# Nanobody edits against an anti-sigma factor antagonist

The target is an anti-sigma factor antagonist from Pseudomonadota.

Target sequence: MDIQLRDANGATIVAVAGKLDALTAADYEKAMKALFADGKTRCVVDFSELTYISSAGLRVLLAAAKQNKAAGGRTVFAGVKGNVLSVIEMTGFTSILSLHDTVDAALGAM

Starting nanobody, numbered sequentially along the chain: DVQLVESGGGLVQPGGSLRLSCAASESIISTNTMAWYRQGPGEQRELVAVILTSGKTIYADSVKGRFTISRDNAKNMVYLLMSNLRPEDTAVYYCNRIRREPWGQGTQVTVSS

Modelled complex:
Amino acid sequence: MDIQLRDANGATIVAVAGKLDALTAADYEKAMKALFADGKTRCVVDFSELTYISSAGLRVLLAAAKQNKAAGGRTVFAGVKGNVLSVIEMTGFTSILSLHDTVDAALGAM
Amino acid sequence: DVQLVESGGGLVQPGGSLRLSCAASESIISTNTMAWYRQGPGEQRELVAVILTSGKTIYADSVKGRFTISRDNAKNMVYLLMSNLRPEDTAVYYCNRIRREPWGQGTQVTVSS
């Protein structure tokens, strides 16, 4: 799992590549907590290069988003596709997560 | 309080390389998320690279593939290896835990085109 950061229009784009599973979930959670502590609380999480998500990965994804919202921030998601989208749809979390087709669309919704 | 001393900056031509070092007065490197920040003229301090306690690294897109953060827990040191430097990398570089006071004096990196 690889994470890159860039700033756009007062938001932080968090590009995640590879797999978000039991082996990588803790790193995702720690990374997001560090970004929130750095004041990067307007986040677009870009999953366009994410190829897999497990139940452990989904749990930390939801926990981090909830933590940010409780602190007054906002987390939206972009580029969710393929099997990752199917998992999110099957679990019913499409109504909880703010999903957008592209990073640009997600930035517009901030 | 923890004291942080940055070093290794200097004047370098575009495309050059530098290795920055950060010494901590206490044994904190292995137990904390550590980061390098930079501050250009008239700008706010911005996050450049992060190393988690697990060893996972995270980079700003502007430096990905050119900069490498690392640590040596035995020496209580954090490093930033910078390669293929560009004029826009000119800044004072700081190491710290995530936005904790106090900050060190930083080390000046100047990339002259």

None of these binders has been made or assayed, so all structures and binding outcomes are computed predictions.

## 1. S54L

Binder S54, in CDR2, hydrogen-bonds to D27 on a target helix. With leucine in its place, predicted binding is much weaker. The candidate has no reliable pose, probably because leucine adds bulk and lacks the hydroxyl that pairs with the carboxylate.

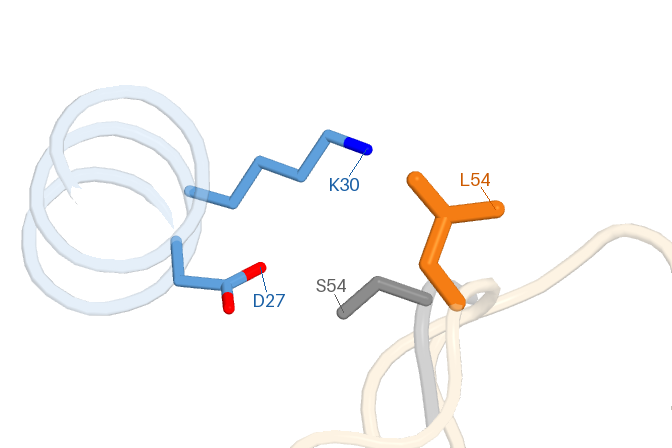
S54L overlaid on the earlier pose, with the old side chain gray, the new one orange, and target D27 and K30 blue. Here and below, any dashes link polar atoms that lie close in one sampled model; only those that persist from model to model count as bonds in the text.

## 2. R99W

In CDR3, R99 lies against target D38, forming a salt bridge with its side chain and a hydrogen bond to its backbone. The edit to tryptophan is computed to be highly unfavorable. No convincing complex forms, likely because a neutral ring cannot replace the charge pair.

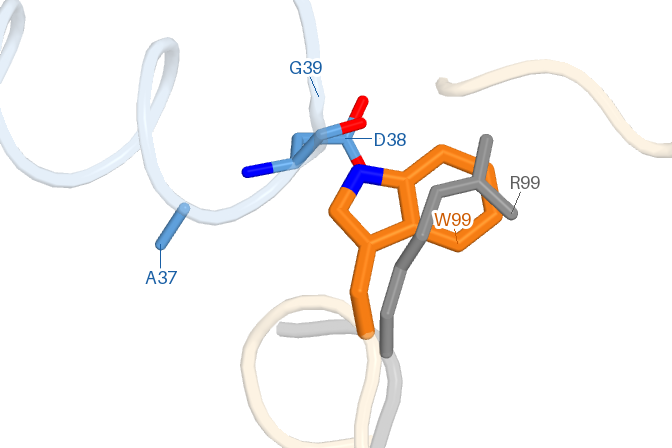
R99W overlaid on the earlier pose, beside target A37, D38 and G39.

## 3. T53E

Glutamate replaces CDR2 residue T53, which only grazes target K30. Predicted binding is much stronger, and this candidate becomes the incumbent.

E53 forms a salt bridge with K30, and binder L47 gains a contact with target D38. The longer, negatively charged side chain seems to turn a marginal contact into a useful attraction to the lysine.

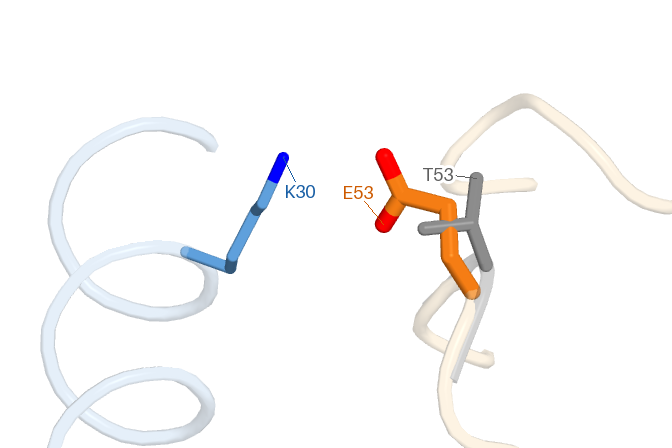
T53E with target K30.

## 4. Y59F

CDR2 residue Y59 makes a backbone-to-backbone hydrogen bond with L5 on a target strand. Phenylalanine, which removes only the ring hydroxyl, leaves predicted binding essentially unchanged, so the incumbent keeps tyrosine.

F59 retains the backbone bond, while binder D61 loses a hydrogen bond to target Q4. The hydroxyl appears dispensable, as expected for a contact made through the main chain.

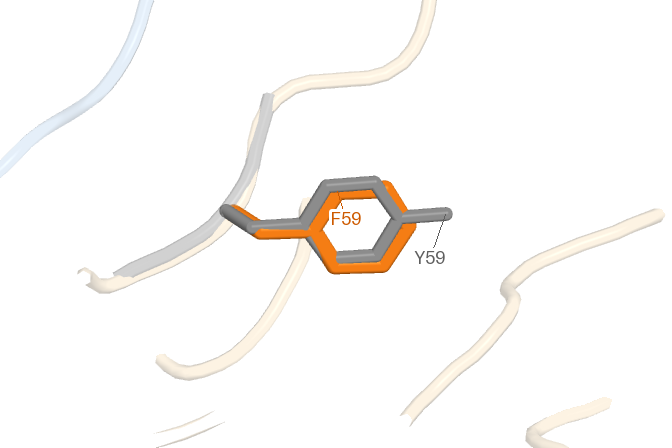
Y59F, with no target residue near enough to draw.

## 5. S54Y

Tyrosine puts a hydroxyl on a large ring where binder S54 hydrogen-bonds to target D27. The computed effect is strongly unfavorable, and the nanobody cannot be placed with confidence. A hydroxyl alone seems insufficient: it may have to sit close to the backbone, as in serine.

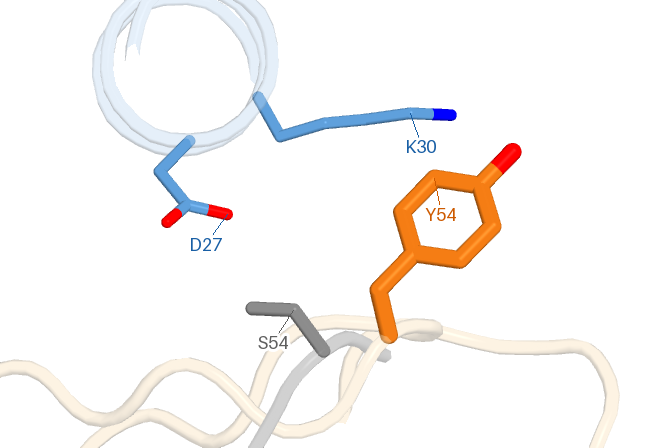
S54Y with target D27 and K30.

## 6. I58E

I58, in CDR2, rests against target strand residues I3 and L5 and helix residue A31. Changing it to glutamate makes predicted binding far weaker. There is no dependable pose, plausibly because burying a charge in this nonpolar patch strips away its water without supplying a partner.

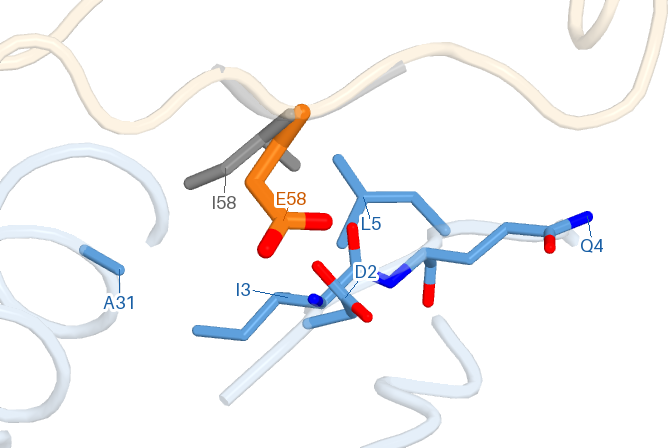
I58E overlaid on the earlier pose, among target D2, I3, Q4, L5 and A31.

## 7. L52Q

In the incumbent, CDR2 residue L52 lies along target D27, K30 and A31. Glutamine here is computed to be very unfavorable and yields no well-defined complex. Its polar amide is probably a poor match for the alanine methyl and the aliphatic parts of the charged residues.

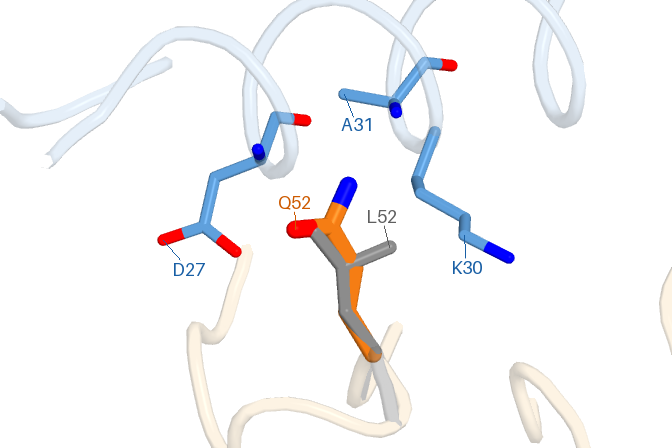
L52Q overlaid on the earlier pose, with target D27, K30 and A31.

## 8. L52V

Valine shortens binder L52 while keeping a nonpolar group opposite target D27, K30 and A31. Predicted binding is far weaker, with no trustworthy pose. Hydrophobicity alone is apparently not enough, and valine may fall short of the helix surface that leucine covers.

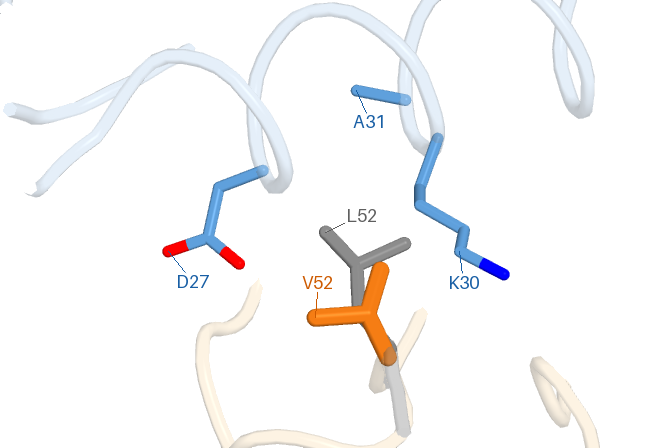
L52V set on the earlier pose, beside target D27, K30 and A31.

## 9. E53P

Proline replaces binder E53, the salt-bridge partner of target K30. The edit is computed to be strongly unfavorable, and the binding mode becomes uncertain. Proline removes the charge, and its constrained backbone may also distort the CDR2 loop.

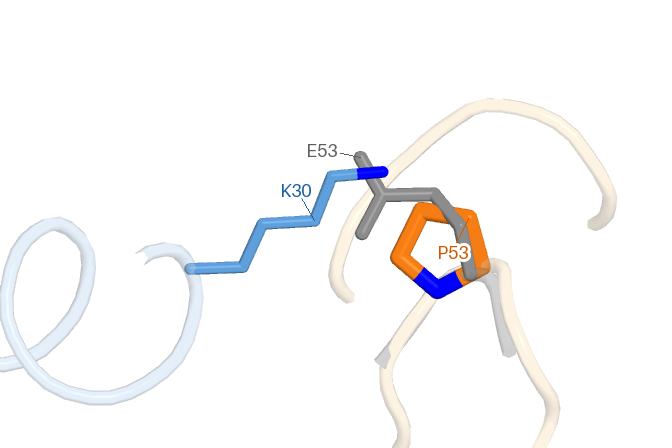
E53P with target K30.

## 10. R99Y

This candidate puts tyrosine at binder R99, which holds target D38 by both side chain and backbone. Much weaker binding is predicted, and no credible pose emerges. Tyrosine can donate a hydrogen bond but, like tryptophan, is neutral, which suggests that arginine's charge or flexible reach matters.

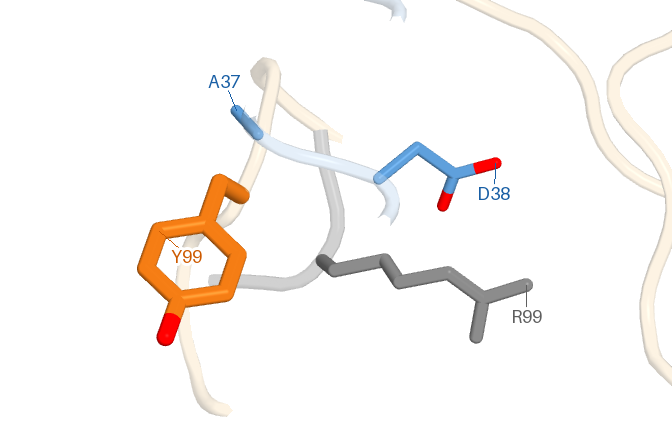
R99Y with target A37 and D38.

## 11. E53W

Binder E53, paired with target K30, becomes tryptophan. Predicted binding is much weaker than the incumbent's, without a settled pose. An aromatic ring can in principle attract a lysine, but here it seems to be no substitute for a carboxylate.

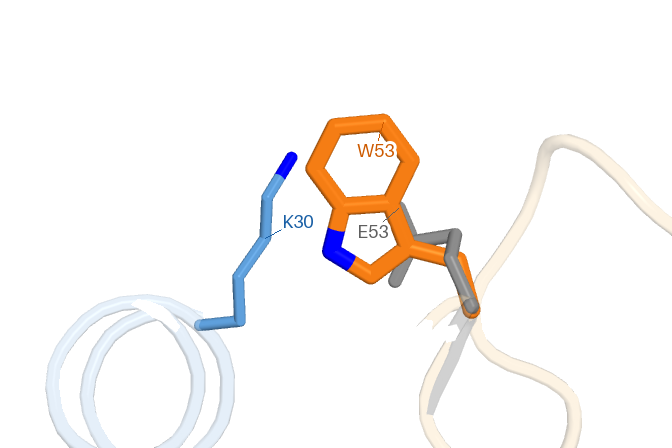
E53W overlaid on the earlier pose, near target K30.

## 12. L52T

Threonine takes the place of binder L52 against target D27, K30 and A31. This is computed to be highly unfavorable and leaves the complex poorly defined. Threonine is both short and polar, so it likely combines the drawbacks of valine and glutamine.

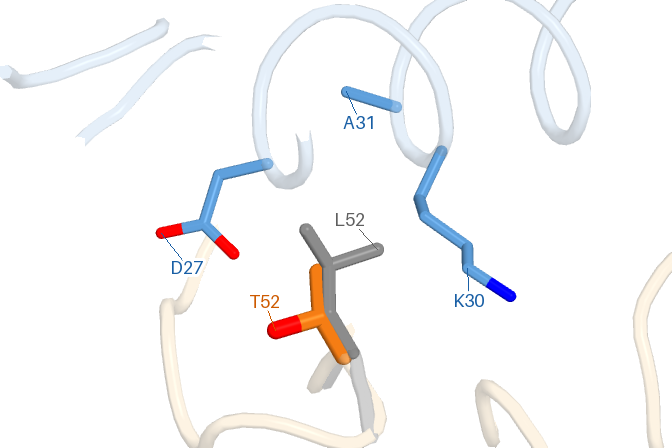
L52T set on the earlier pose, with target D27, K30 and A31.

## 13. E53Y

The edit exchanges binder E53, which bridges to target K30, for tyrosine. Predicted binding falls sharply, and no reliable placement is found. Proline, tryptophan and tyrosine all forfeit the charge pair. Since the uncharged starting threonine does support a pose, their shapes may carry a further cost.

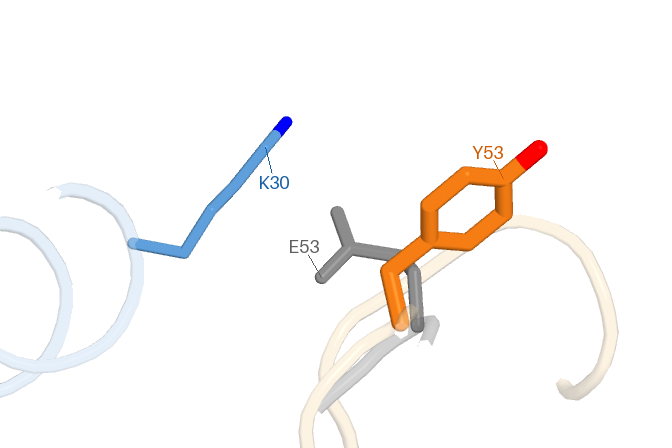
E53Y overlaid on the earlier pose, beside target K30.

## 14. S54I

Isoleucine replaces binder S54, the hydrogen-bond partner of target D27. The result is far weaker predicted binding and an unresolved pose. Together with leucine and tyrosine, this suggests that the site needs a small polar residue, although size and hydrogen bonding are not tested separately.

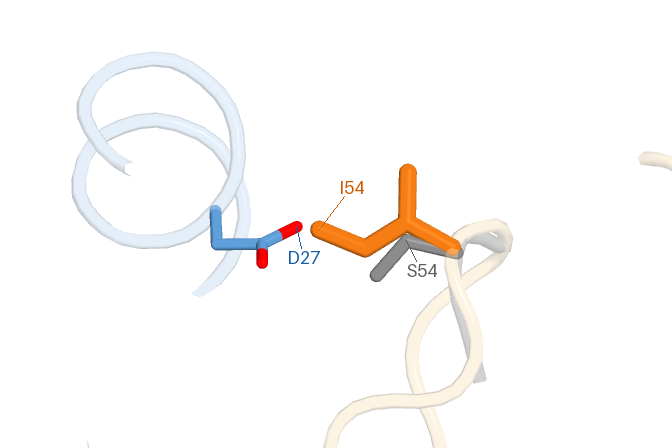
S54I set on the earlier pose, with target D27.

## 15. Y59W

Tryptophan enlarges the ring of binder Y59, whose backbone pairs with that of target L5. Predicted binding is stronger, making T53E+Y59W the incumbent.

W59 keeps the same backbone hydrogen bond, and binder D61 loses its contact with target R6. These contacts do not explain the gain.

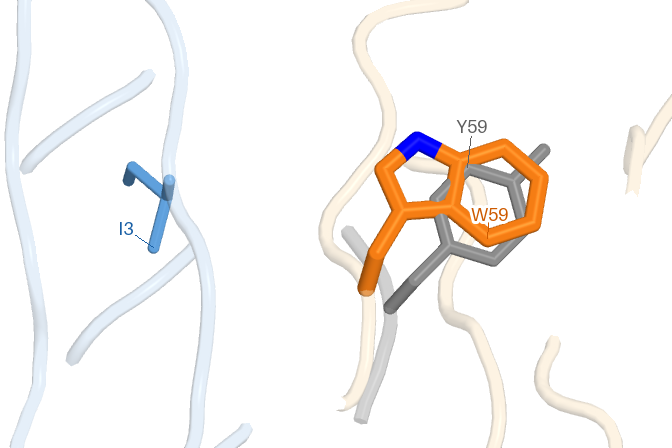
Y59W with target I3.

## 16. L52I

Binder L52, which touches target D27, K30 and A31, is changed to its isomer isoleucine. The edit is computed to be unfavorable, though less so than the earlier edits here, and leucine stays.

I52 still meets D27 and K30 but loses A31. With size and polarity matched, the likely cause is shape: branching next to the backbone appears to cover less of the helix.

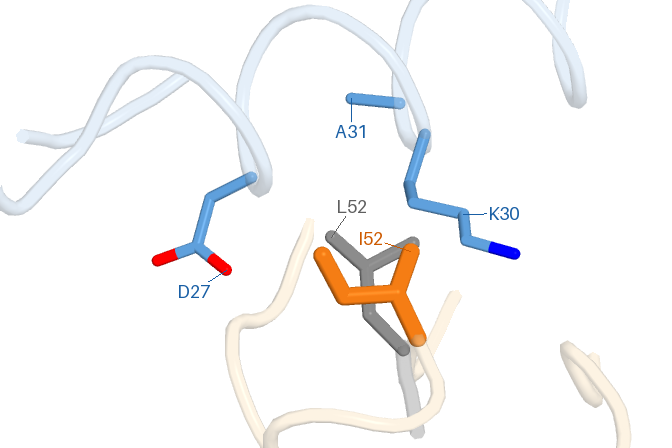
L52I with target D27, K30 and A31.

## 17. K56F

Phenylalanine replaces CDR2 residue K56, which in the incumbent leans on target D27 without forming a salt bridge. The change is computed to be favorable and is carried forward.

F56 keeps the D27 contact and also reaches target M1 and I3. The ring probably extends the nonpolar cluster around binder I58, and it gives up no charge pair to do so.

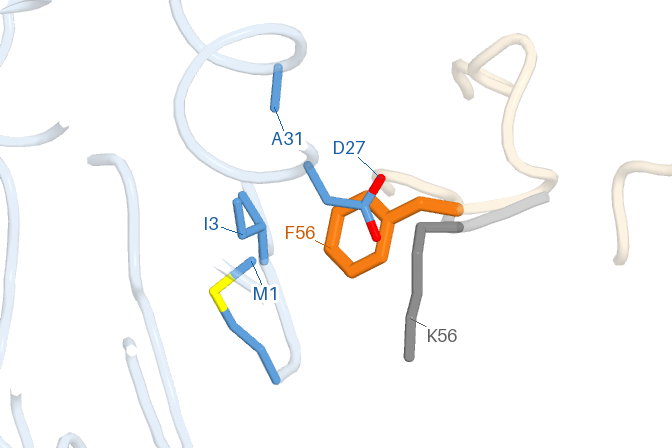
K56F with target M1, I3, D27 and A31.

## The best design

The best design is T53E+K56F+Y59W, with all three edits in CDR2. Its predicted binding is much stronger than that of the starting nanobody, and its interface is modelled with confidence.

Final sequence: DVQLVESGGGLVQPGGSLRLSCAASESIISTNTMAWYRQGPGEQRELVAVILESGFTIWADSVKGRFTISRDNAKNMVYLLMSNLRPEDTAVYYCNRIRREPWGQGTQVTVSS

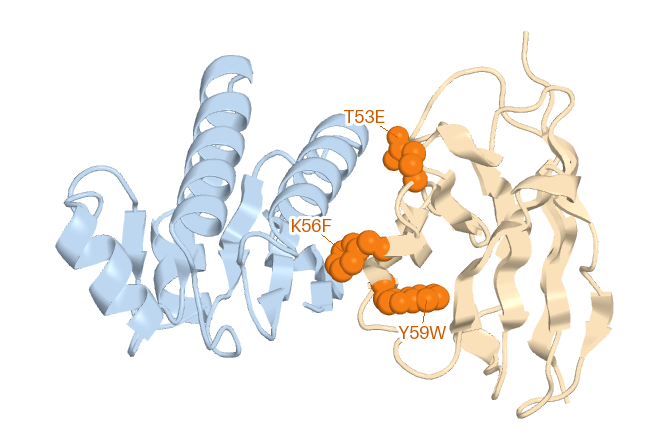
The whole final complex, with the target pale blue, the binder pale orange and the side chains that differ from the start as orange spheres.

## What this target wants from a binder

Along the target's helix, the predictions favor complementary charges and closely fitted side chains. Binder E53 pairs with target K30, and binder R99 with target D38. Position 54 does best with a small hydrogen-bond donor for target D27, and position 52 with leucine, whose shape spans target D27, K30 and A31.

Toward the target's N-terminal strand, the predictions favor nonpolar side chains: F56 against target M1 and I3, and I58 against target I3, L5 and A31. Binder W59 pairs through its backbone with target I3 and L5 in the final model. Tryptophan is the preferred ring there, for reasons that remain unclear.

Binder Y37, L47 and I98 also surround target D38, while binder D61 and K64 meet the strand. No candidate edits these positions, so their preferences are unknown.

The predictions argue against bulk at 54, a negative charge at 58, and shorter, polar or differently branched residues at 52. They also disfavor trading the salt bridge at 53 or 99 for an aromatic ring, or placing proline at 53. Replacing a charge with a ring is predicted to help only at 56, where the charge is unpaired and nonpolar target surface lies within reach.